Nanobody design against a Streptomyces SgcJ/EcaC family oxidoreductase

The target oxidoreductase: MIRMTTETADVNSIKQVVATVERTQRTRDAEGFLALFHPDAVWTTAHGKVLIGFDAIAEFTRAVLPTASWDGEVTYEAVHTQFLRPDVAAVKVRQIYHSAEGDTEGAPLYVMTRQDDGRWLLHACQNTEVQVG

The starting nanobody, numbered sequentially rather than by an antibody scheme: QVQLQESGGGLVQAGGSLRLSCAASGSISSGSLMGWYRQAPGKQRELVAAINSIGYTIYANSVKGRFTISRDNAANTVYLQMNSLKPEDTAVYYCNVEDIKNPIIERDYWGQGTQVTVSS

Computed backbone of the complex, before any changes:
């Protein structure tokens, strides 16, 4: 069915965006990370900092990502993809930061949209720190 | 836990200068962003300037060319040199540290604020 083939291609594209998030975070690549965002995107950090629109996201990212010097390794996995519309996906991501001091876990929600040219972009990102308790 | 103490505010005539200081007590990571926000009565708090640990700076358009932010990493202290002050710079100025410990853990710290009043 054409729907199955299209959905498989979209899931693979979404996974590639998440993999690119991981790579750009690991390499401190601010411009590569920012290229994944929709112009109207919104982002809320795990502690509640609200960034509305690409310019706010870019200003924050350019100030903090290139100077990040944490020694550990971060992994991102798209653990569940739900299509709200054929061109709108809610993606649950699992982040793990592995360090000598132990692991930290995040559970971001990414809302992604497919553009006219077929690219999937981050349209809303809600970071969430998983509390150990 | 990080605590922030601002100093250097006060009353000044238009065209004058002030220098704000903010000292952070406690441990902050190398991924930290230190800076200043301001809030005038009835307005939302807005970014004035910020600086990271290697000297990358951000300025609000309204202060570019007049304000200079600097940072002493050894003292965990950020400074704001405010020149050519205007009455519209009148606000409470808050020190801020955005401490990004890893890609998942972010902490946001605020000072108590220092009043800057610019008379015409």
């Amino acid at each position: 069915m054409i729907r199955m083939t299209t959905e498989t291609a979209d899931v693979n594209s979404i996974k590639q965006v998440v993999a690119t998030v991981e790579r750009t975070q690991r390499t401190r690549d601010a411009e590569g990370f920012l290229a994944l965002f929709h112009p109207d995107a919104v982002w809320t950090t795990a502690h509640g900092k609200v960034l509305i629109g690409f310019d706010a996201i870019a200003e924050f990212t350019r100030a903090v990502l290139p100077t990040a010097s944490w020694d550990g390794e971060v992994t991102y996995e798209a653990v569940h993809t739900q299509f709200l519309r054929p061109d709108v996906a809610a993606v649950k991501v699992r982040q793990i930061y592995h360090s000598a001091e132990g692991d930290t876990e995040g559970a971001p929600l990414y809302v992604m949209t497919r553009q006219d040219d077929g690219r999937w972009l981050l349209h809303a990102c809600q970071n969430t720190e998983v509390q150990v308790g | 836990q990080v605590q922030l103490q601002e100093s250097g505010g006060g009353l000044v005539q238009a065209g004058g200068s002030l220098r704000l200081s903010c000292a952070a007590s406690g441990s902050i990571s190398s991924g930290s962003l230190m800076g200043w926000y301001r809030q005038a009565p009835g307005k939302q708090r807005e970014l004035v300037a910020a600086i990271n640990s290697i000297g990358y700076t951000i300025y609000a358009n309204s202060v570019k060319g007049r304000f200079t932010i600097s940072r002493d990493n050894a003292a965990n202290t950020v400074y704001l040199q405010m020149n050519s002050l205007k009455p519209e710079d009148t606000a409470v100025y808050y020190c801020n540290v955005e401490d990004i410990k890893n890609p998942i853990i972010e902490r946001d710290y605020w000072g108590q604020g220092t009043q800057v009043t610019v008379s015409s």

All structures and binding effects described here are computed predictions, not measurements.

Problem: Nanobody L33, in CDR1, rests against A63 and V64 on a target helix. What does L33Y do?

Solution: Predicted affinity falls sharply, and the model finds no reliable placement for the nanobody. Tyrosine is probably too bulky for this spot. The starting sequence remains the working design.

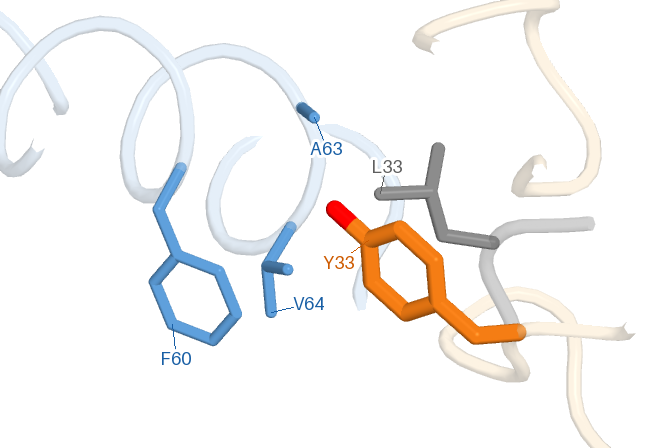
L33Y near target F60, A63 and V64, with the old side chain gray, the new one orange and target residues blue. The close-ups each come from a single predicted structure, whose polar contacts are dashed; the discussion ignores those that don't recur across predictions.

Problem: Nanobody I104, in CDR3, lies across target strand residues Q95, I96, Y97, T104, E105 and G106, and touches E129. How does I104L fare?

Solution: It comes out behind in the prediction and is dropped. Leucine loses target T104, G106 and E129. Although equal in size, isoleucine branches nearer the backbone, which may fit these strands better.

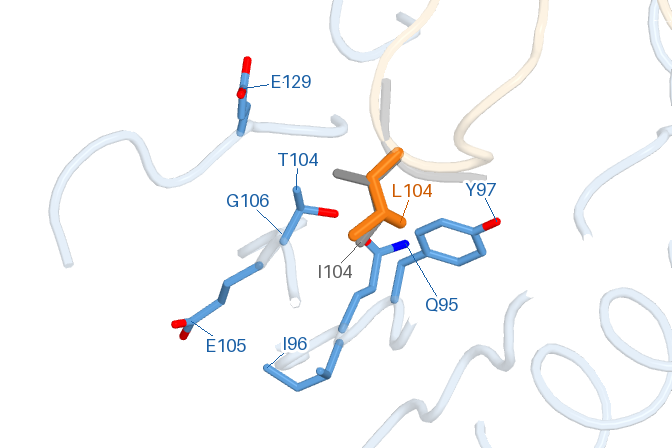
I104L with target Q95 to Y97 and T104 to G106.

Problem: Nanobody N102, in CDR3, contacts target Y97. What follows from N102M?

Solution: The design is less likely to bind, by the model, and is set aside. Methionine adds target W70, but neighboring nanobody P103 loses target Y97, suggesting that the larger side chain displaces the loop.

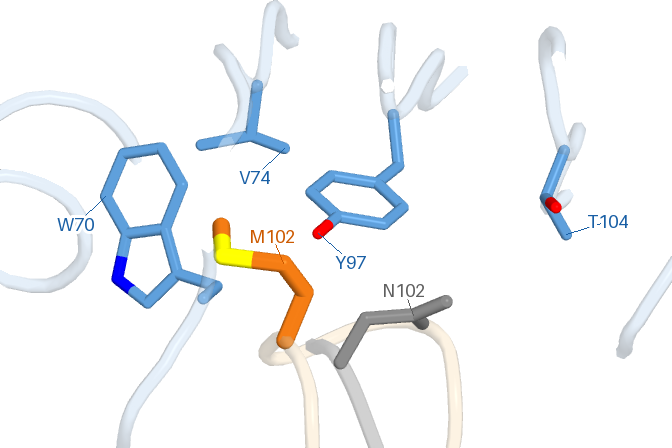
N102M with target W70, V74, Y97 and T104.

Problem: In CDR3, E98 hydrogen-bonds to target H47, forms a salt bridge with K49 and touches F60, while nanobody I100 meets target F60, V64 and W70. What about E98Y with I100V?

Solution: Predicted affinity rises, and this becomes the working design. Y98 lies against target T45, K49 and V64, V100 keeps target V64 and W70, and nanobody D108 takes over the salt bridge. A ring may suit this partly nonpolar surface, though neither substitution can be credited alone.

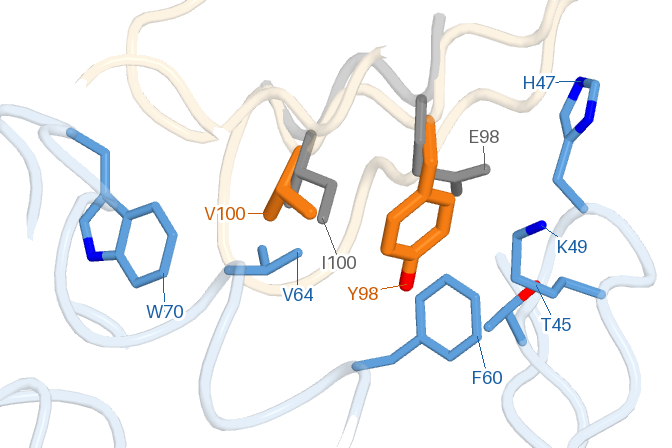
E98Y and I100V with target T45, H47, K49, F60, V64 and W70.

Problem: Nanobody S53, in CDR2, grazes target T67, and nanobody I104 spans the strands. How do S53T and I104Q perform together?

Solution: The pair is predicted to diminish binding and is not kept. T53 stays marginal. Q104 hydrogen-bonds to the backbone of target Q95 and T104 but loses I96 and G106, so polar bonds may not repay the lost packing.

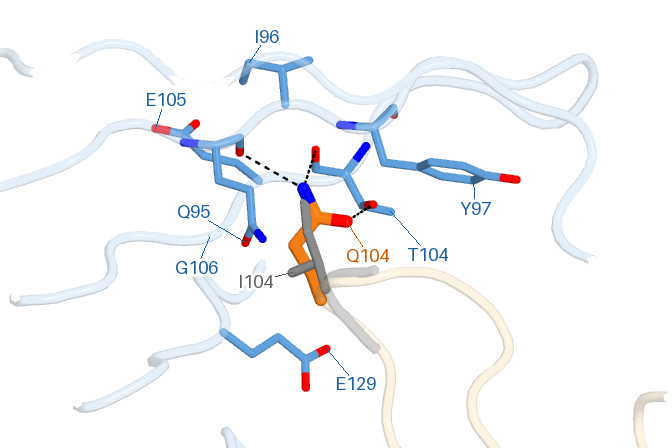
I104Q with target Q95 to Y97 and T104 to G106.

Problem: Nanobody L33 now contacts target F60, A63 and V64, while E106 in CDR3 touches target T45 and hydrogen-bonds to N127. What happens with L33A and E106S?

Solution: The design lands far behind in the prediction and is discarded. A33 hardly reaches target V64, S106 makes only a backbone hydrogen bond to target H47, and nanobody N52 loses its bond to target A63. Either shortened side chain could be responsible.

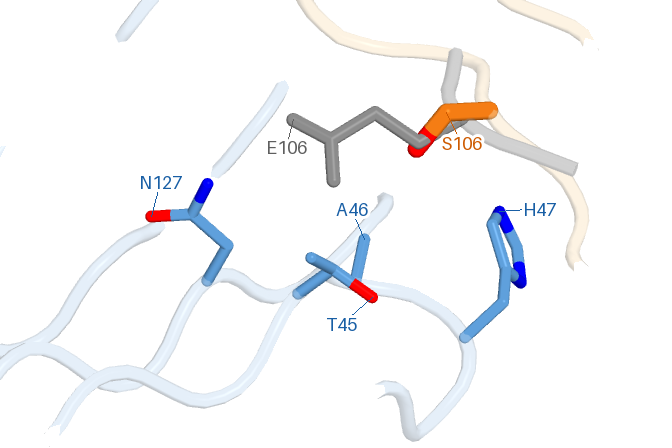
E106S with target T45, A46, H47 and N127.

Problem: Nanobody S53 only brushes target T67. What is the effect of S53D?

Solution: Predicted affinity falls, so serine stays. Aspartate makes no lasting target contact, and nanobody Y98 loses target T45. The contacts do not clearly explain this result.

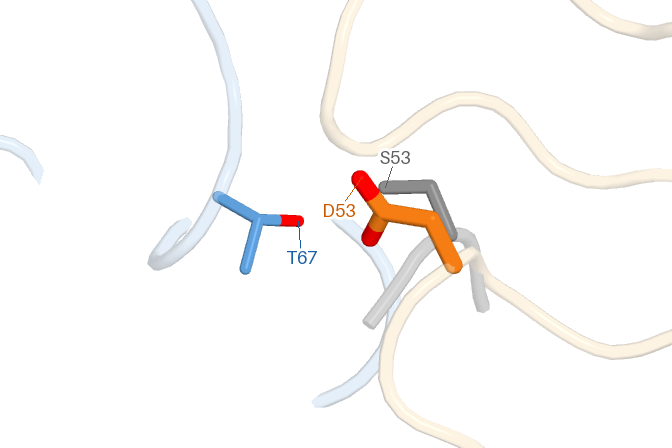
S53D beside target T67.

Problem: Nanobody N52, in CDR2, hydrogen-bonds to the backbone of target A63, and nanobody Y98 meets target T45, K49 and V64. How do N52Y and Y98K fare?

Solution: By the model, the design is much less likely to bind, with no dependable pose, and it is dropped. Tyrosine may crowd the helix, or lysine may repel target K49.

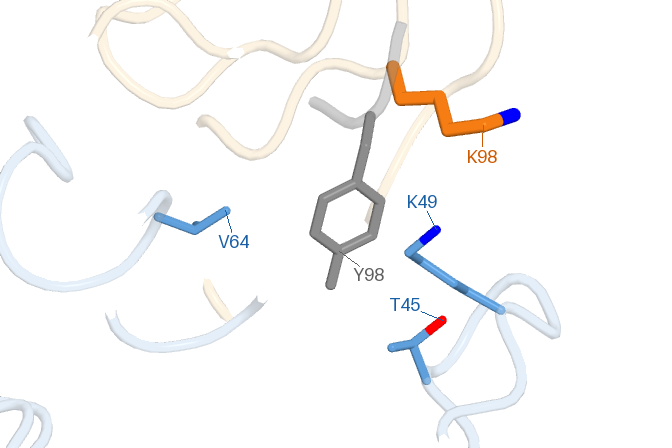
Y98K with target T45, K49 and V64.

Problem: In CDR2, Y56 touches target A63 and I58 touches target E59. What do Y56F and I58V bring?

Solution: They come out behind in the prediction and are not adopted. Both keep their partners, but nanobody L33, Y98 and V100 lose target F60, V64 and W70, respectively. Despite new hydrogen bonds to target T45, the nonpolar fit may be looser.

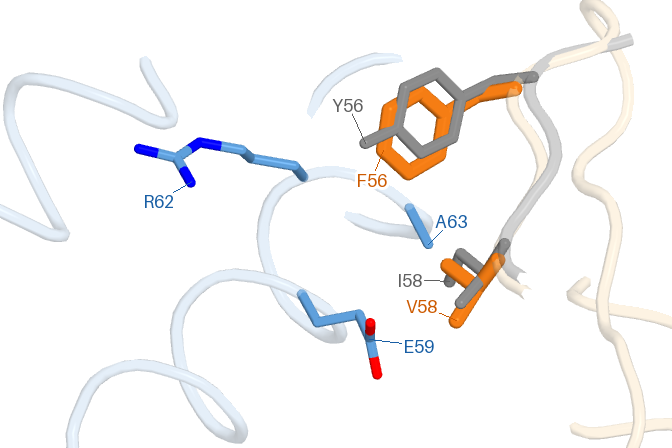
Y56F and I58V with target E59, R62 and A63.

Problem: Nanobody N102 still sits against target Y97. How does N102L compare?

Solution: Leucine is predicted to diminish binding, so asparagine remains. Like methionine, it gains target W70 while nanobody P103 loses target Y97, and nanobody V100 also loses W70. Extra nonpolar bulk here seems to cost the neighbors their contacts.

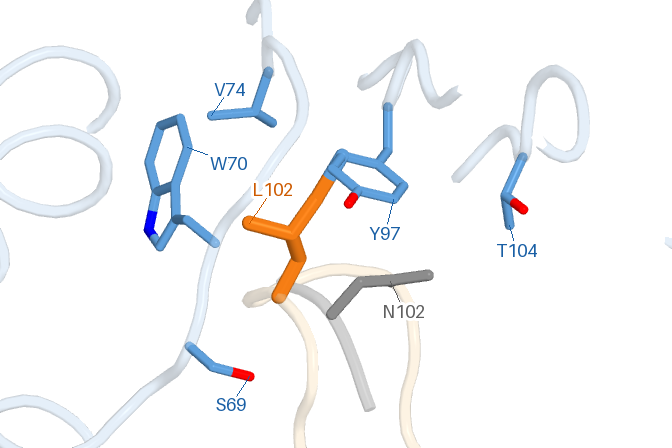
N102L with target S69, W70, V74, Y97 and T104.

Problem: Nanobody S53 skims target T67, and nanobody Y98 contacts target T45, K49 and V64. What comes of S53R with Y98H?

Solution: Predicted affinity is about unchanged, and the working design stands. R53 finds no stable partner, while H98 rests on target K49 and F60. Another ring may serve at 98, although the two effects could cancel.

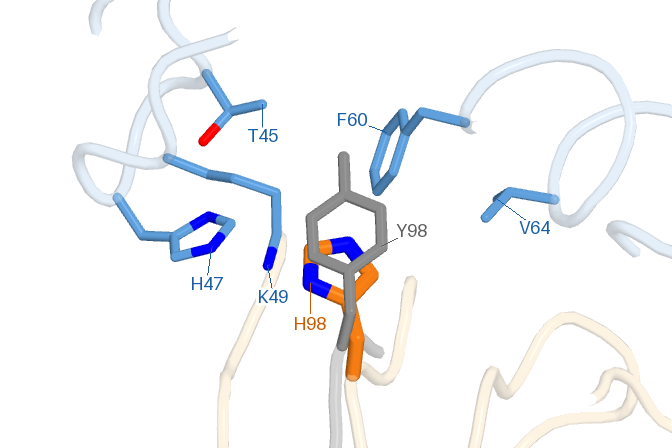
Y98H with target T45, H47, K49, F60 and V64.

Problem: Nanobody N52 bonds to the backbone of target A63, and nanobody I58 leans on target E59. What about N52R with I58M?

Solution: Predicted affinity drops steeply, no credible pose emerges, and the pair is discarded. As with N52Y, a large residue may not fit against the helix, but neither replacement at 52 is tested alone.

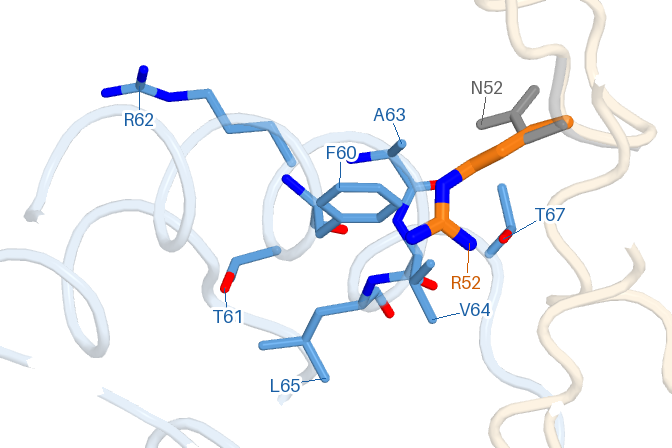
N52R, overlaid on the earlier pose, with target F60 to L65 and T67.

Problem: In CDR3, R107 touches target H47 and forms a salt bridge with E129, while nanobody D108 forms one with target K49. How do R107E and D108E fare?

Solution: The pair is predicted to boost binding and enters the working design. Both salt bridges go, and E107 scarcely touches target H47. However, E108 packs against and hydrogen-bonds to H47, and nanobody Y98 gains H47 and a hydrogen bond to target T45. The fit around H47 may matter more than those charge pairs.

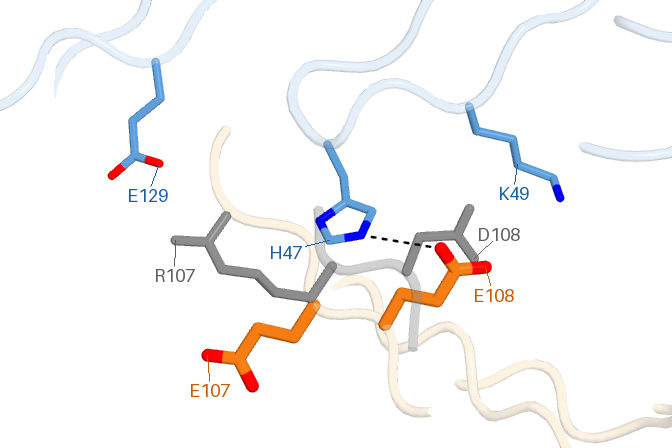
R107E and D108E with target H47, K49 and E129.

Problem: Nanobody G31, in CDR1, lies just within reach of target V64, T67 and A68. What does G31A do?

Solution: The design comes out ahead in the prediction and is carried forward. The added methyl meets target A68 and W70, and the backbones of nanobody V100 and K101 now hydrogen-bond to W70. Alanine probably fills a small gap and may steady the loop.

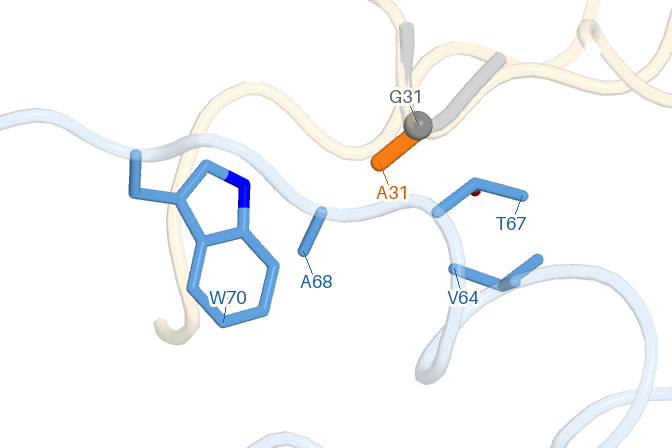
G31A with target V64, T67, A68 and W70.

Problem: Nanobody Y98 hydrogen-bonds to target T45 and contacts H47, K49 and F60, while nanobody V100 meets target V64 and W70. What follows from Y98E with V100F?

Solution: Predicted affinity falls a long way, and neither is kept. E98 retains only target K49, now through a salt bridge. F100 gains target F60 and keeps the backbone bond to W70 but stops packing against it. Lost packing at either position could explain the drop.

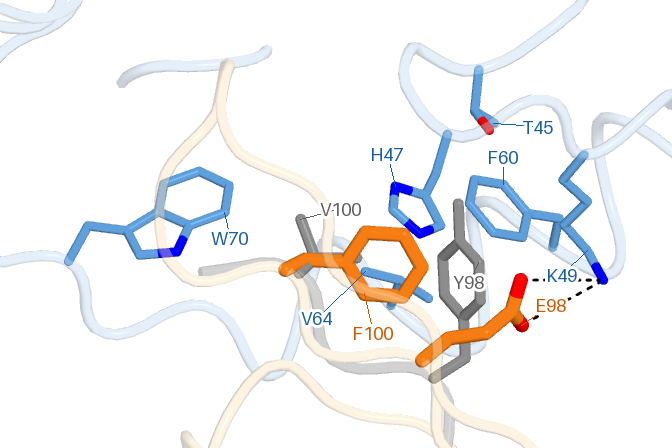
Y98E and V100F with target T45, H47, K49, F60, V64 and W70.

Problem: Nanobody Y98 contacts target T45, H47, K49 and F60, and nanobody E108 hydrogen-bonds to H47. What if Y98E comes with E108D?

Solution: This design is far less likely to bind, by the model, and is set aside. E98 pairs with target K49 and touches F60, but D108 holds no steady contact. Both positions lose target H47, which the salt bridge apparently cannot offset.

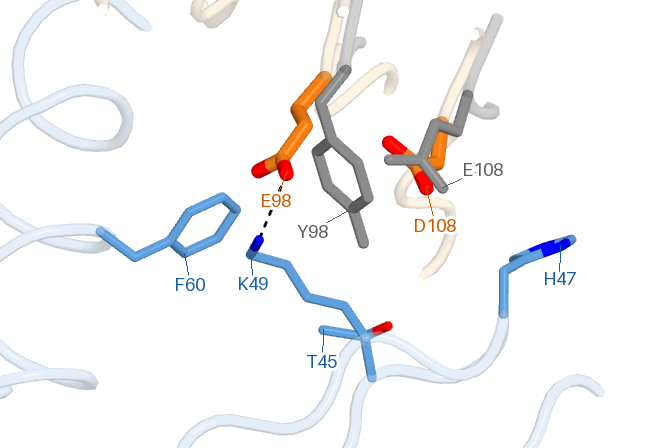
Y98E and E108D with target T45, H47, K49 and F60.

Problem: Nanobody A31 touches target A68 and W70, and nanobody V100 touches target V64 and W70. How do A31L and V100I perform?

Solution: They finish far behind in the prediction and are dropped. L31 keeps alanine's partners, but I100 loses target W70 and nanobody S30 loses its hydrogen bonds to target T67. Together, the larger side chains probably overfill the space around W70.

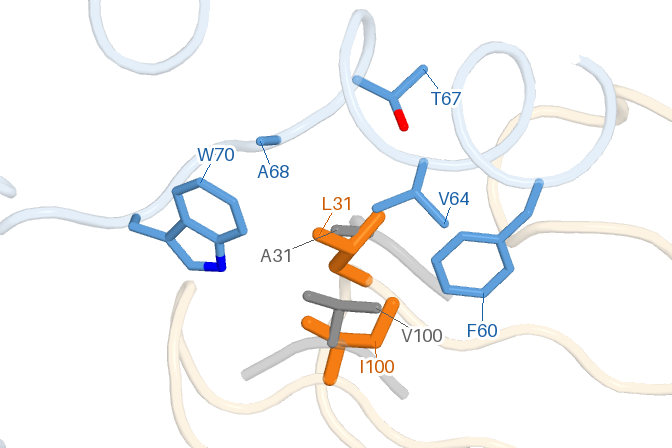
A31L and V100I with target F60, V64, T67, A68 and W70.

Problem: Nanobody S30, in CDR1, hydrogen-bonds to target T67 and S69, and nanobody I104 covers the strands. What happens with S30L and I104Y?

Solution: The pair is predicted to diminish binding greatly and is not retained. L30 keeps only a backbone bond to target T67. Y104 hydrogen-bonds to target Q95 but leaves I96 and Y97. Losing either the serine hydroxyl or the isoleucine fit could be costly.

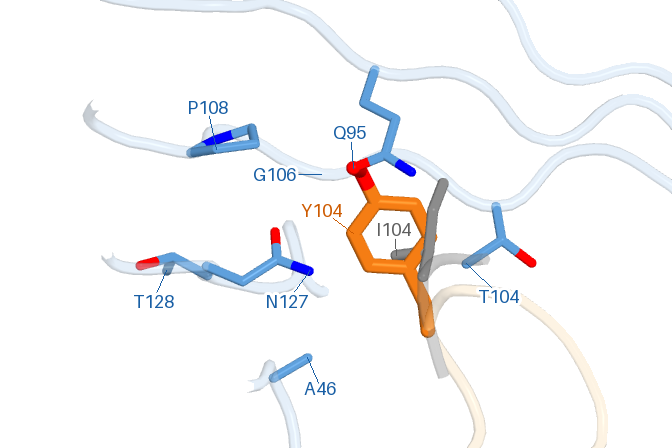
I104Y with target Q95, T104, G106 and N127.

The best design carries G31A, E98Y, I100V, R107E and D108E. It comes out far ahead of the start in the prediction, with a confidently modelled interface.

Its sequence: QVQLQESGGGLVQAGGSLRLSCAASGSISSASLMGWYRQAPGKQRELVAAINSIGYTIYANSVKGRFTISRDNAANTVYLQMNSLKPEDTAVYYCNVYDVKNPIIEEEYWGQGTQVTVSS

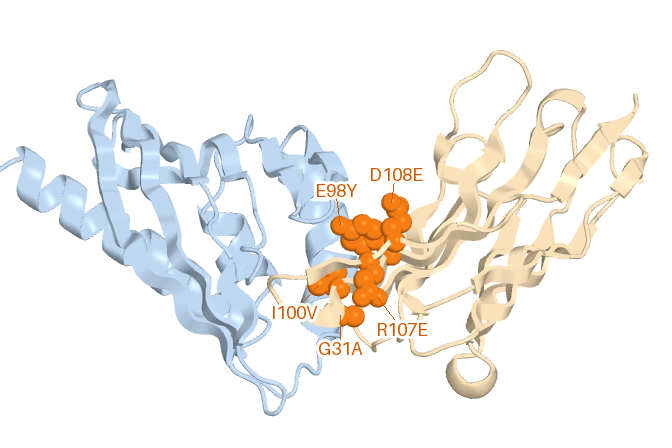
The final complex, with the target pale blue, the nanobody pale orange and changed side chains as orange spheres.

The predictions favor closely sized nonpolar side chains on the nanobody: leucine at 33 against the target helix, alanine at 31 and valine at 100 beside target W70, and isoleucine at 104 across the strands. They also favor a ring at nanobody 98 near target K49 and F60, with glutamates at 106 and 108 hydrogen-bonding to target H47. Small polar residues appear to suit nanobody 30 and 52, which bond to target S69 and A63, and 102, beside target Y97.

The predictions argue against tyrosine at nanobody 33, aspartate at 53, larger nonpolar residues at 102 and even leucine at 104. With less certainty, because the substitutions come in pairs, they also disfavor bulk at 52, crowding around target W70 and trading the ring at 98 for a charged side chain.